# Reading an antibody interface on a DUF6415 protein

The binder covered a mostly helical surface of its target, a DUF6415 family natural product biosynthesis protein from Streptomyces lydicus. A short loop, carrying leucine, arginine, lysine and histidine, ran between the helical stretches. The binder was an antibody Fv, made of heavy and light variable domains.

Target sequence: MDDKMARRGSYNADRMHAIVKAGENLIATTPFPPPRELEQYIRLLDRCLHILCSSAEERWGTLRKHSPEQLAFRRAIDYSRSAQAAGPGTGFVSATAYARGLWWAMKTLVDLAQ

Starting design: VH: EVKLLESGPGLVQPSQTLSLTCTVSGFSLTSYWVSWVRQPPGKGLEWIAAINTGGSSDYNSALKSRLSINRDTSKSQVFLKMNSLQTEDTAIYFCTRDSLSNPFDYWGPGTMVTVSS VL: DIQMTQSPPSLSASLGDKVTITCQASQDVTKYVAWYQQKPGKAPRQLIRYASNLELGTPSRFSGSGSGRDFSFSISNVASEDIASYYCLQYDHVDTFGAGTKLEIK

A model of the two together, with the target as the first chain:
């Protein structure tokens, strides 16, 4: 894949899946992720969540009102917005909990978008 | 500025077909849903139909057999038809904007429909 | 379909009172409840979405709370301009309004 295309913020399903996969060890299984890696991953998740939420909003608008898919997208978007609003707090434990919330939001949106 | 405006016949007879028009401005029908909500005199609110940004419709199940909703995006208009009118269909009919995070956030002033012989 | 049981159907308050209106959903709707104000002869106006989020222009004396099946809407420091009917809406499933609460000032 052309590195320029990936860096311009275009939605790419394979890249989004890879980002979720990369976080499994850092966020879900590692009790003390390296702070610099954690911070960088949080920023990546935040950027990806903005892209994914916009894509989901566009897709949701064409689904039938009250369909199971439309409701699932709405719930995932609302979860993502709540997770982003929570913020990292002032300590390592709160920052790690914040990153896990963002990771679950991203995983949910990536799974629904497929 | 977001606006919605309903227009309709006012008085209709039982068994006839109701045709209502909602004219919108300040937003595109390809970006927001439009719903119809009705209110019988002195009573509460009832959602009856919606049309989404792709033109797909959804209906209140109790009324579905009598309803159709369509649109003309180039004229910024949404159309509601209700067949086989009965006196209990007498109500104020509102069109209202719907969105992902904000249900029924803007409303028209409503149009009164009286079904009477 | 989900039913929304709104209480009370009417209530009378003095200026400055705090009033509370409740809605109970027949099944879990998470936080997908909105609240609307309808002044006599006017269209409804949305005050609150997502159980507790005030819409732009909603005075801070209005509040909402709840999740799951039980929801509350309160007006602190009731003013004469609050004379209206109030409706809850669940929008997690097929949109369903409560029956409404008419607020009057003594």
């Amino acid at each position: 894949m052309d590195d320029k295309m990936a860096r311009r913020g275009s939605y790419n399903a394979d890249r989004m899946h890879a980002i979720v996969k990369a976080g499994e060890n850092l966020i879900a299984t590692t009790p003390f992720p390296p702070p610099r890696e954690l911070e960088q991953y949080i920023r990546l998740l935040d950027r990806c969540l903005h892209i994914l939420c916009s894509s989901a909003e566009e897709r949701w608008g064409t689904l039938r009102k009250h369909s199971p898919e439309q409701l699932a997208f709405r719930r995932a978007i609302d979860y993502s917005r709540s997770a982003q609003a929570a913020g990292p707090g002032t300590g390592f434990v709160s920052a790690t909990a914040y990153a896990r919330g963002l990771w679950w939001a991203m995983k949910t949106l990536v799974d629904l978008a497929q | 500025e977001v606006k919605l405006l309903e227009s309709g016949p006012g008085l209709v007879q039982p068994s006839q077909t109701l045709s209502l028009t909602c004219t919108v401005s300040g937003f595109s029908l390809t970006s927001y849903w439009v719903s119809w909500v009705r209110q019988p005199p002195g009573k509460g609110l009832e959602w009856i139909a919606a049309i989404n940004t792709g033109g797909s419709s959804d209906y209140n199940s109790a009324l579905k057999s009598r309803l159709s909703i369509n649109r003309d995006t180039s004229k910024s208009q949404v159309f509601l038809k209700m067949n086989s009118l009965q006196t209990e269909d007498t109500a104020i009919y509102f069109c209202t904007r719907d969105s992902l995070s904000n249900p029924f956030d803007y409303w028209g002033p409503g149009t009164m429909v009286t079904v009477s012989s | 379909d989900i039913q929304m049981t709104q209480s009370p159907p009417s209530l009378s308050a003095s200026l400055g009172d705090k009033v509370t209106i409740t809605c109970q959903a027949s099944q879990d709707v998470t936080k997908y409840v909105a609240w609307y104000q309808q002044k006599p002869g006017k269209a409804p106006r949305q005050l609150i979405r997502y159980a507790s989020n005030l819409e732009l222009g909603t005075p801070s004396r209005f509040s909402g709370s709840g999740s799951g099946r039980d929801f509350s809407f309160s007006i602190s420091n009731v003013a004469s301009e609050d004379i209206a009917s109030y409706y809850c809406l669940q929008y997690d499933h097929v949109d369903t309004f409560g029956a409404g609460t008419k607020l009057e000032i003594k």

Every structure here was modelled, and every effect on binding was predicted from those models rather than measured.

Numbering runs sequentially along each chain and follows no antibody scheme. Binder residues are marked heavy or light, and unmarked residues belong to the target. Each trial was built on the running best, which at first was the starting design.

## Trial 1: Heavy 58, heavy 98 and light 93

This trial put glutamate in place of heavy Asp58 (CDR-H2), glutamate in place of heavy Asp98 (CDR-H3) and glycine in place of light His93 (CDR-L3). Scoring placed its predicted binding above the running best.

Heavy Asp58 had rested against Lys65 and hydrogen-bonded to His66. Glutamate, one carbon longer, kept the Lys65 contact and exchanged the hydrogen bond for a salt bridge to Arg64. Heavy 98 kept its salt bridge to Lys65, and light 93 kept its bond to His66, which used the binder's backbone and needed no side chain. Heavy Trp47 and heavy Ala50 also closed in on Lys65. Longer acids plausibly suited this basic loop, though no swap could be credited alone. All three were carried forward.

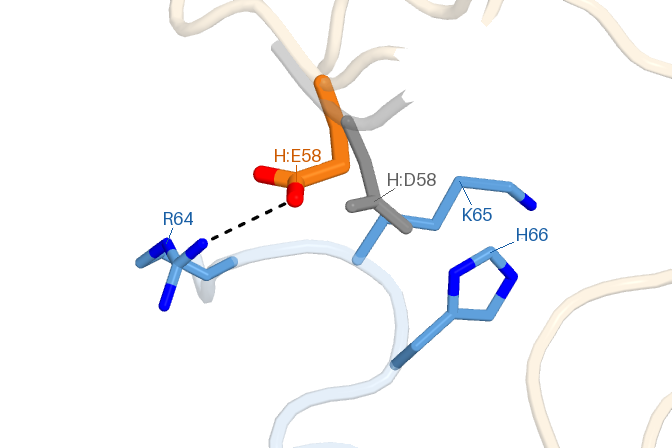
Glutamate in place of heavy Asp58, with the old side chain gray, the new one orange, and the target's Arg64, Lys65 and His66 blue. The close-ups each come from a single predicted structure, whose polar contacts are dashed; the text goes by what most predictions agree on, which may be fewer bonds.

## Trial 2: Heavy 33

With leucine in place of heavy Trp33 in CDR-H1, the predicted result was a large gain in binding over the running best.

The tryptophan had lain against Trp60, Gly61, Lys65 and Gln70 and hydrogen-bonded to the Gly61 backbone. Leucine touched only Trp60 and Lys65, so the contacts alone did not explain the gain. Perhaps the bulky ring had crowded the site, while leucine offered nonpolar contact in less space. The swap was kept.

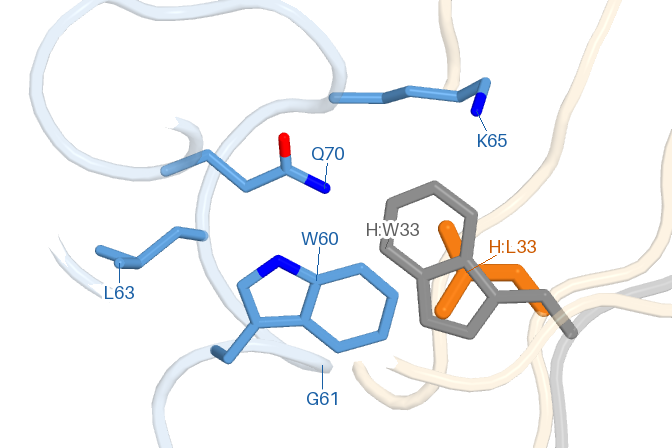
Leucine in place of heavy Trp33, with the target's Trp60, Gly61, Leu63, Lys65 and Gln70.

## Trial 3: Heavy 98

In terms of predicted binding, leucine in place of heavy Glu98 in CDR-H3 was a long step backward from the running best.

In the running best, this glutamate sat against Trp60 and formed salt bridges with Lys65 and Arg74, linking the target's loop to a helix. The leucine variant could not be placed reliably on the target, so its contacts were unknown. Removing a negative charge from between positive side chains was the likely cause. Glutamate stayed.

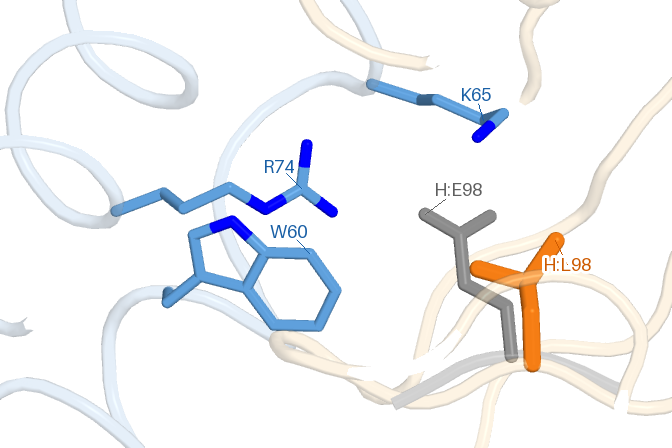
Leucine in place of heavy Glu98, laid onto the earlier design's pose, with the target's Trp60, Lys65 and Arg74.

## Trial 4: Heavy 33, 54 and 58

This trial combined isoleucine in place of heavy Leu33 (CDR-H1) with alanine in place of heavy Gly54 and aspartate in place of heavy Glu58 (both CDR-H2). Under these swaps, modelled binding was worse.

Isoleucine, which branches closer to the backbone than leucine, kept Trp60 but lost Lys65. Alanine settled against Thr62, where glycine had only grazed Gly61 and Thr62. Aspartate stayed against Lys65 and returned to His66, giving up the Arg64 salt bridge. Either that bridge or the lost packing could have mattered, and none of the swaps was kept.

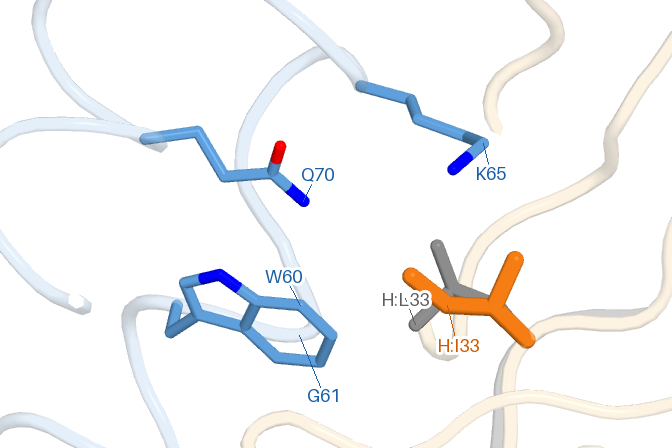
Isoleucine in place of heavy Leu33, with the target's Trp60, Gly61, Lys65 and Gln70.

## Trial 5: Heavy 98

Predicted affinity with threonine in place of heavy Glu98 in CDR-H3 was severely compromised.

No dependable model of the complex emerged. Threonine is polar, but it is short and uncharged and could not have replaced the salt bridges to Lys65 and Arg74. Aspartate and glutamate had both supported a bound pose, while leucine and threonine had not, which suggested that the position needed negative charge. The running best was unchanged.

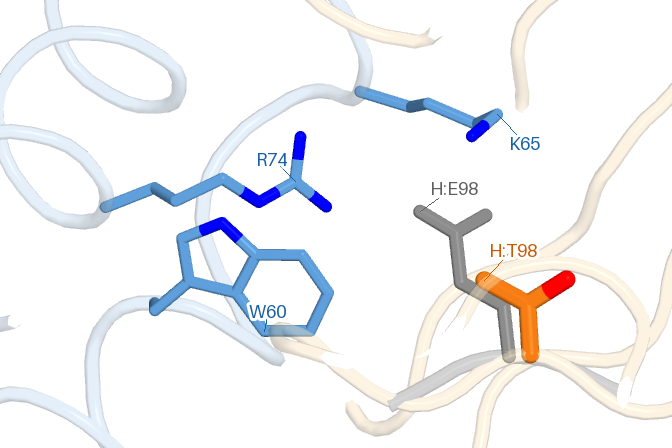
Threonine in place of heavy Glu98, laid onto the earlier design's pose, with the target's Trp60, Lys65 and Arg74.

## Trial 6: Heavy 54 and light 92

With isoleucine in place of heavy Gly54 (CDR-H2) and serine in place of light Asp92 (CDR-L3), the binder's predicted hold on the target was much weaker.

The glycine had lain at the edge of Gly61 and Thr62, and the aspartate had formed a salt bridge with Arg75. The variant's position on the target was too uncertain to read new contacts. Isoleucine may have been too bulky for the loop, and serine lacked the charge to pair with arginine, but these effects could not be separated. Both swaps were dropped.

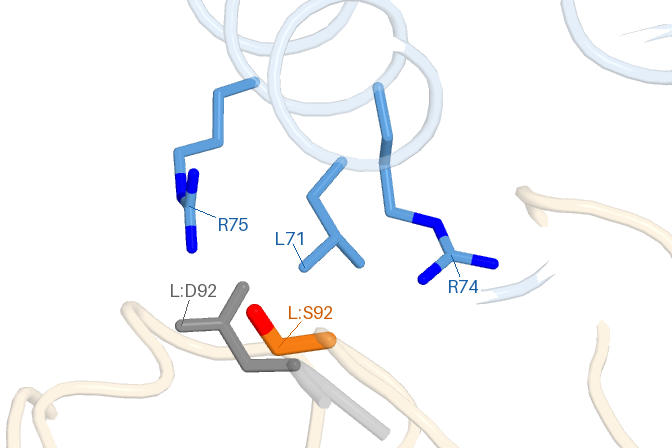
Serine in place of light Asp92, laid onto the earlier design's pose, with the target's Leu71, Arg74 and Arg75.

## Trial 7: Heavy 100 and light 30

Scoring of valine in place of heavy Leu100 (CDR-H3), together with leucine in place of light Thr30 (CDR-L1), put predicted binding above the running best.

The smaller valine let go of Ile77 but retained leucine's packing against Glu57, Trp60 and Arg74, along with the backbone hydrogen bond to Arg74. Light Thr30 had made no lasting contact, whereas leucine reached Arg75, whose long carbon stem can accept a nonpolar neighbor. Elsewhere, heavy Ser101 gained a hydrogen bond to Arg81, heavy Leu33 met Gly61, and light Tyr50 met Asp78. The pair may have let the Fv seat more snugly, and both swaps were carried forward.

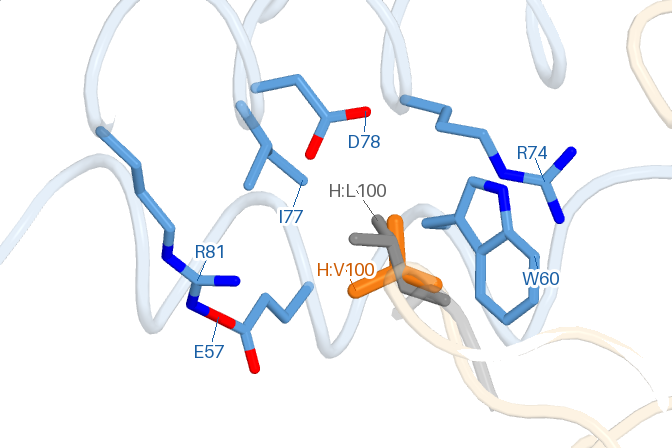
Valine in place of heavy Leu100, with the target's Glu57, Trp60, Arg74, Ile77, Asp78 and Arg81.

## Trial 8: Heavy 58 and light 30

For leucine in place of heavy Glu58 (CDR-H2) and methionine in place of light Leu30 (CDR-L1), the computed result was a large loss of binding relative to the running best.

Leucine at heavy 58 lay against Lys65 and His66, but the packing and salt bridge with Arg64 were gone. Methionine preserved the Arg75 contact. Heavy Thr53 gained a hydrogen bond to the Thr62 backbone, and light Tyr50 left Asp78. Losing an acid beside the basic loop seemed the likelier cause, although it was not tested alone. Neither swap was kept.

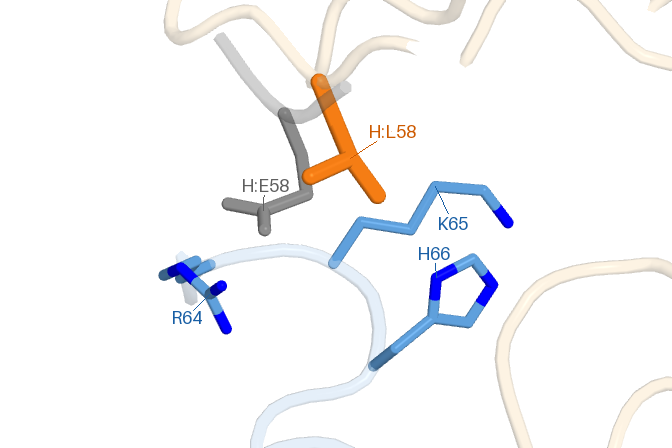
Leucine in place of heavy Glu58, with the target's Arg64, Lys65 and His66.

## Trial 9: Light 50 and 93

In terms of modelled binding, phenylalanine in place of light Tyr50 (CDR-L2) with aspartate in place of light Gly93 (CDR-L3) was a step backward from the running best.

Phenylalanine rested on Asp78 as tyrosine had, so that contact did not need the hydroxyl. Aspartate lost the backbone hydrogen bond to His66 and only brushed His66 and Leu71, while heavy Thr53 again bonded to the Thr62 backbone. Both histidine and glycine at light 93 had allowed the His66 bond, so the trouble may have been an added acid near light Asp92 and light Asp95. The pair was discarded.

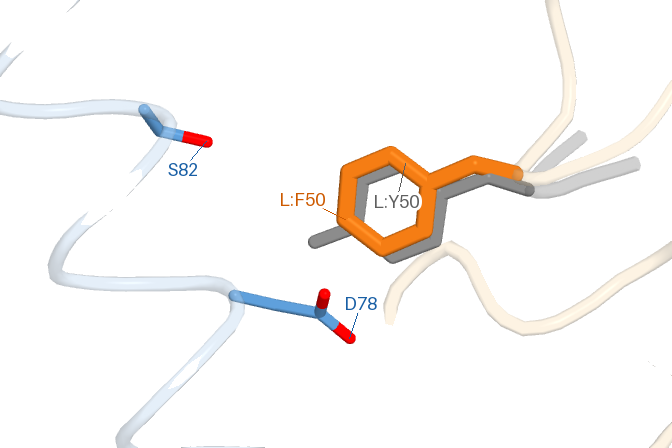
Phenylalanine in place of light Tyr50, with the target's Asp78 and Ser82.

## Trial 10: Light 95

With glycine in place of light Asp95 in CDR-L3, predicted binding was far worse.

The aspartate had formed a salt bridge with Lys65 and a hydrogen bond with His66. Glycine scarcely reached His66, and the backbone bond from light Gly93 to His66 disappeared too. This single swap suggested that the carboxylate both gripped the target's loop and helped position the rest of CDR-L3. Aspartate stayed.

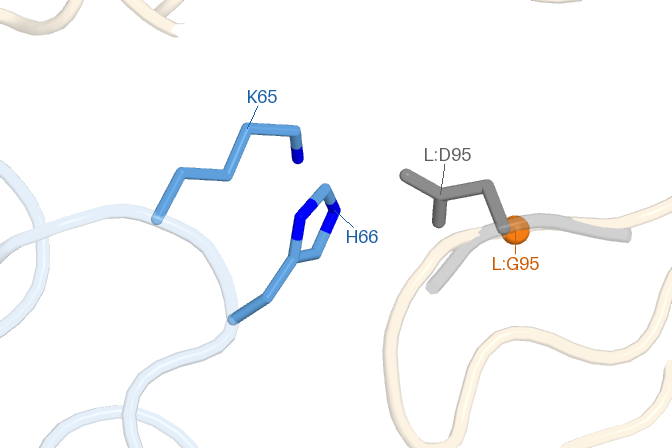
Glycine in place of light Asp95, with the target's Lys65 and His66.

## Trial 11: Light 50 and 95

With isoleucine in place of light Tyr50 (CDR-L2) and histidine in place of light Asp95 (CDR-L3), expected affinity was badly compromised.

Isoleucine did not maintain the ring's contact with Asp78. Histidine hydrogen-bonded to Lys65 and His66, but the salt bridge was gone, and light Gly93 again lost its bond to His66. Hydrogen bonding thus appeared a poor substitute for charge at light 95, though the isoleucine may have shared the blame. Both swaps were dropped.

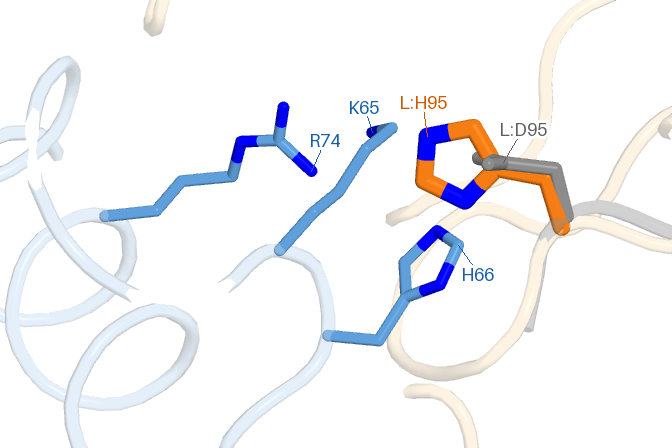
Histidine in place of light Asp95, with the target's Lys65, His66 and Arg74.

## Trial 12: Light 91 and 92

With proline in place of light Tyr91 and valine in place of light Asp92, both in CDR-L3, the binder's modelled hold was weaker.

Proline kept the packing and the backbone hydrogen bond to Arg74. Valine traded the Arg75 salt bridge for contact with Leu71. Light Tyr32 also reached Leu71 and heavy Val100 reached Ile77, while light Tyr50 left Asp78. The new nonpolar contacts apparently did not repay the lost charge pair, although proline may also have strained the loop. The running best stood.

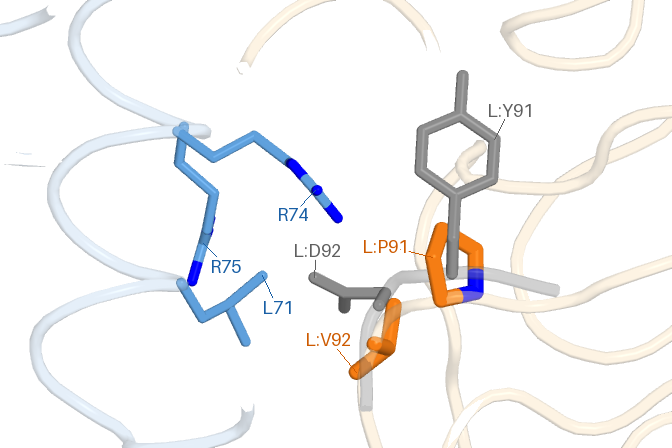
Proline in place of light Tyr91 and valine in place of light Asp92, with the target's Leu71, Arg74 and Arg75.

## Trial 13: Heavy 56

Scoring of glycine in place of heavy Ser56 in CDR-H2 left predicted binding about level with the running best.

Neither residue made a persistent contact with the target, which probably explained the indifference. The hydrogen bond from heavy Thr53 to the Thr62 backbone appeared again, without evident benefit. Serine was retained.

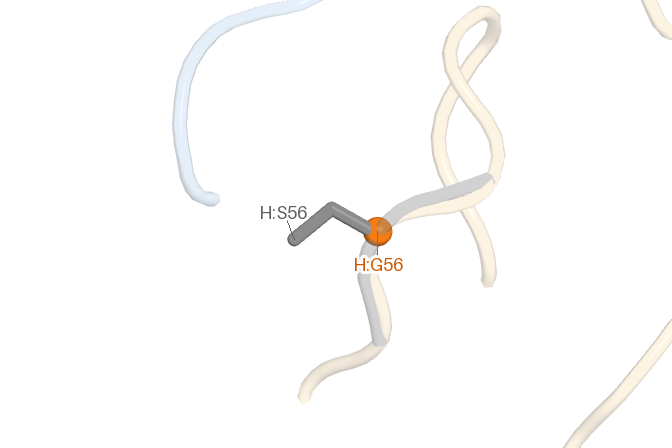
Glycine in place of heavy Ser56, with no target residue near enough to be drawn.

## Trial 14: Light 50, 93 and 94

This trial put lysine in place of light Tyr50 (CDR-L2), with glutamate in place of light Gly93 and arginine in place of light Val94 (both CDR-L3). The predicted result was a large loss of binding relative to the running best.

Lysine only skimmed Asp78 and Ser82, forming no salt bridge where tyrosine had packed. Glutamate, like aspartate before it, lost the backbone bond to His66. Arginine gave up valine's close contact with His66 and brought positive charge toward an already basic loop. Heavy Ser101 lost Arg81 and light Tyr91 lost its packing on Arg74, though heavy Thr53 bonded to the Thr62 backbone. The damage was too widespread to assign to one swap, and none was kept.

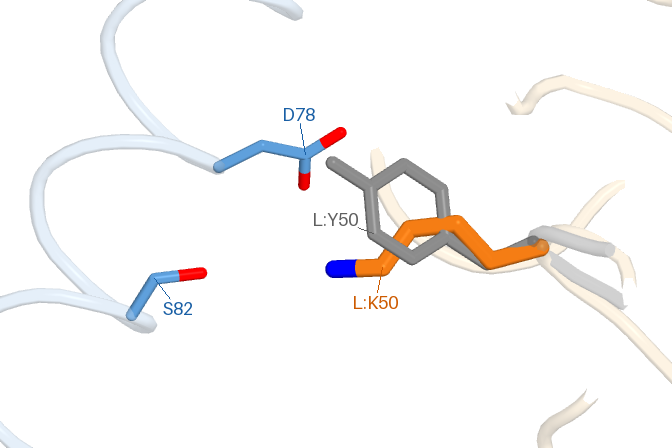
Lysine in place of light Tyr50, with the target's Asp78 and Ser82.

## Trial 15: Light 30

In terms of predicted binding, isoleucine in place of light Leu30 in CDR-L1 was neither a clear gain nor a clear loss.

Isoleucine lay against Arg75 as leucine had, suggesting that this contact tolerated different nonpolar shapes. Light Tyr50 left Asp78 at no apparent cost, so that contact was probably a minor one. Leucine stayed.

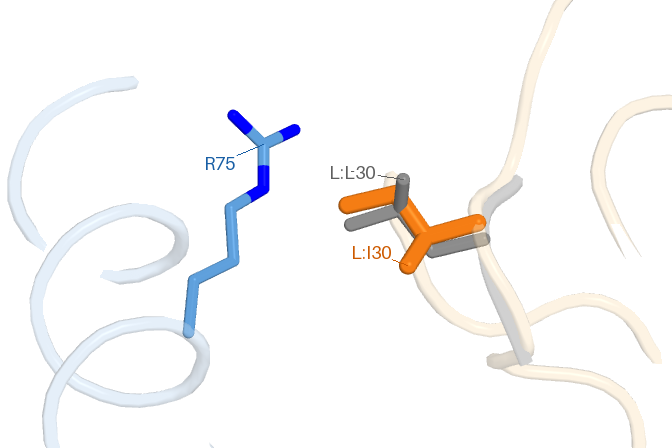
Isoleucine in place of light Leu30, with the target's Arg75.

## The overall best

The best design came from trial 7. It differed from the start at heavy Leu33, heavy Glu58, heavy Glu98, heavy Val100, light Leu30 and light Gly93. Its interface was modelled with confidence, and its predicted binding was far better than the starting design's.

Final design: VH: EVKLLESGPGLVQPSQTLSLTCTVSGFSLTSYLVSWVRQPPGKGLEWIAAINTGGSSEYNSALKSRLSINRDTSKSQVFLKMNSLQTEDTAIYFCTRESVSNPFDYWGPGTMVTVSS VL: DIQMTQSPPSLSASLGDKVTITCQASQDVLKYVAWYQQKPGKAPRQLIRYASNLELGTPSRFSGSGSGRDFSFSISNVASEDIASYYCLQYDGVDTFGAGTKLEIK

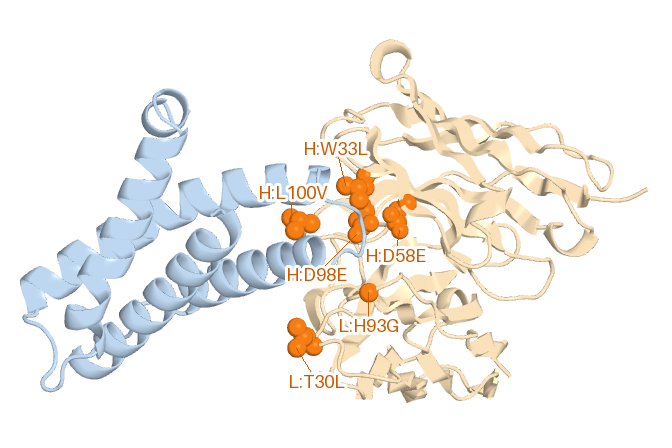
The whole final complex, with the target pale blue, the binder pale orange, and the side chains that differ from the start as orange spheres.

## What this target wants from a binder

The predictions favored acids that met the target's basic side chains. The clearest cases, backed by single swaps, were heavy Glu98 between Lys65 and Arg74, and light Asp95 against Lys65 and His66. Heavy Glu58 at Arg64 and light Asp92 at Arg75 fitted the same pattern, though they were only changed alongside other positions.

Around those charges, the models favored medium or small nonpolar side chains. Leucine at heavy 33, against Trp60 and Lys65, was much preferred to tryptophan. Valine at heavy 100, against Trp60 and Arg74, was favored jointly with leucine at light 30, where isoleucine served about as well against Arg75. Heavy Asn52, heavy Thr53 and light Tyr32 also lined the interface but were never varied.

The predictions argued most strongly against removing the paired acids, even for polar replacements. With less certainty, they disfavored an acid at light 93, arginine at light 94 and bulk at heavy 54. Negative charge appeared to help where it could reach a basic partner, and additional contacts did not in themselves mean better predicted binding.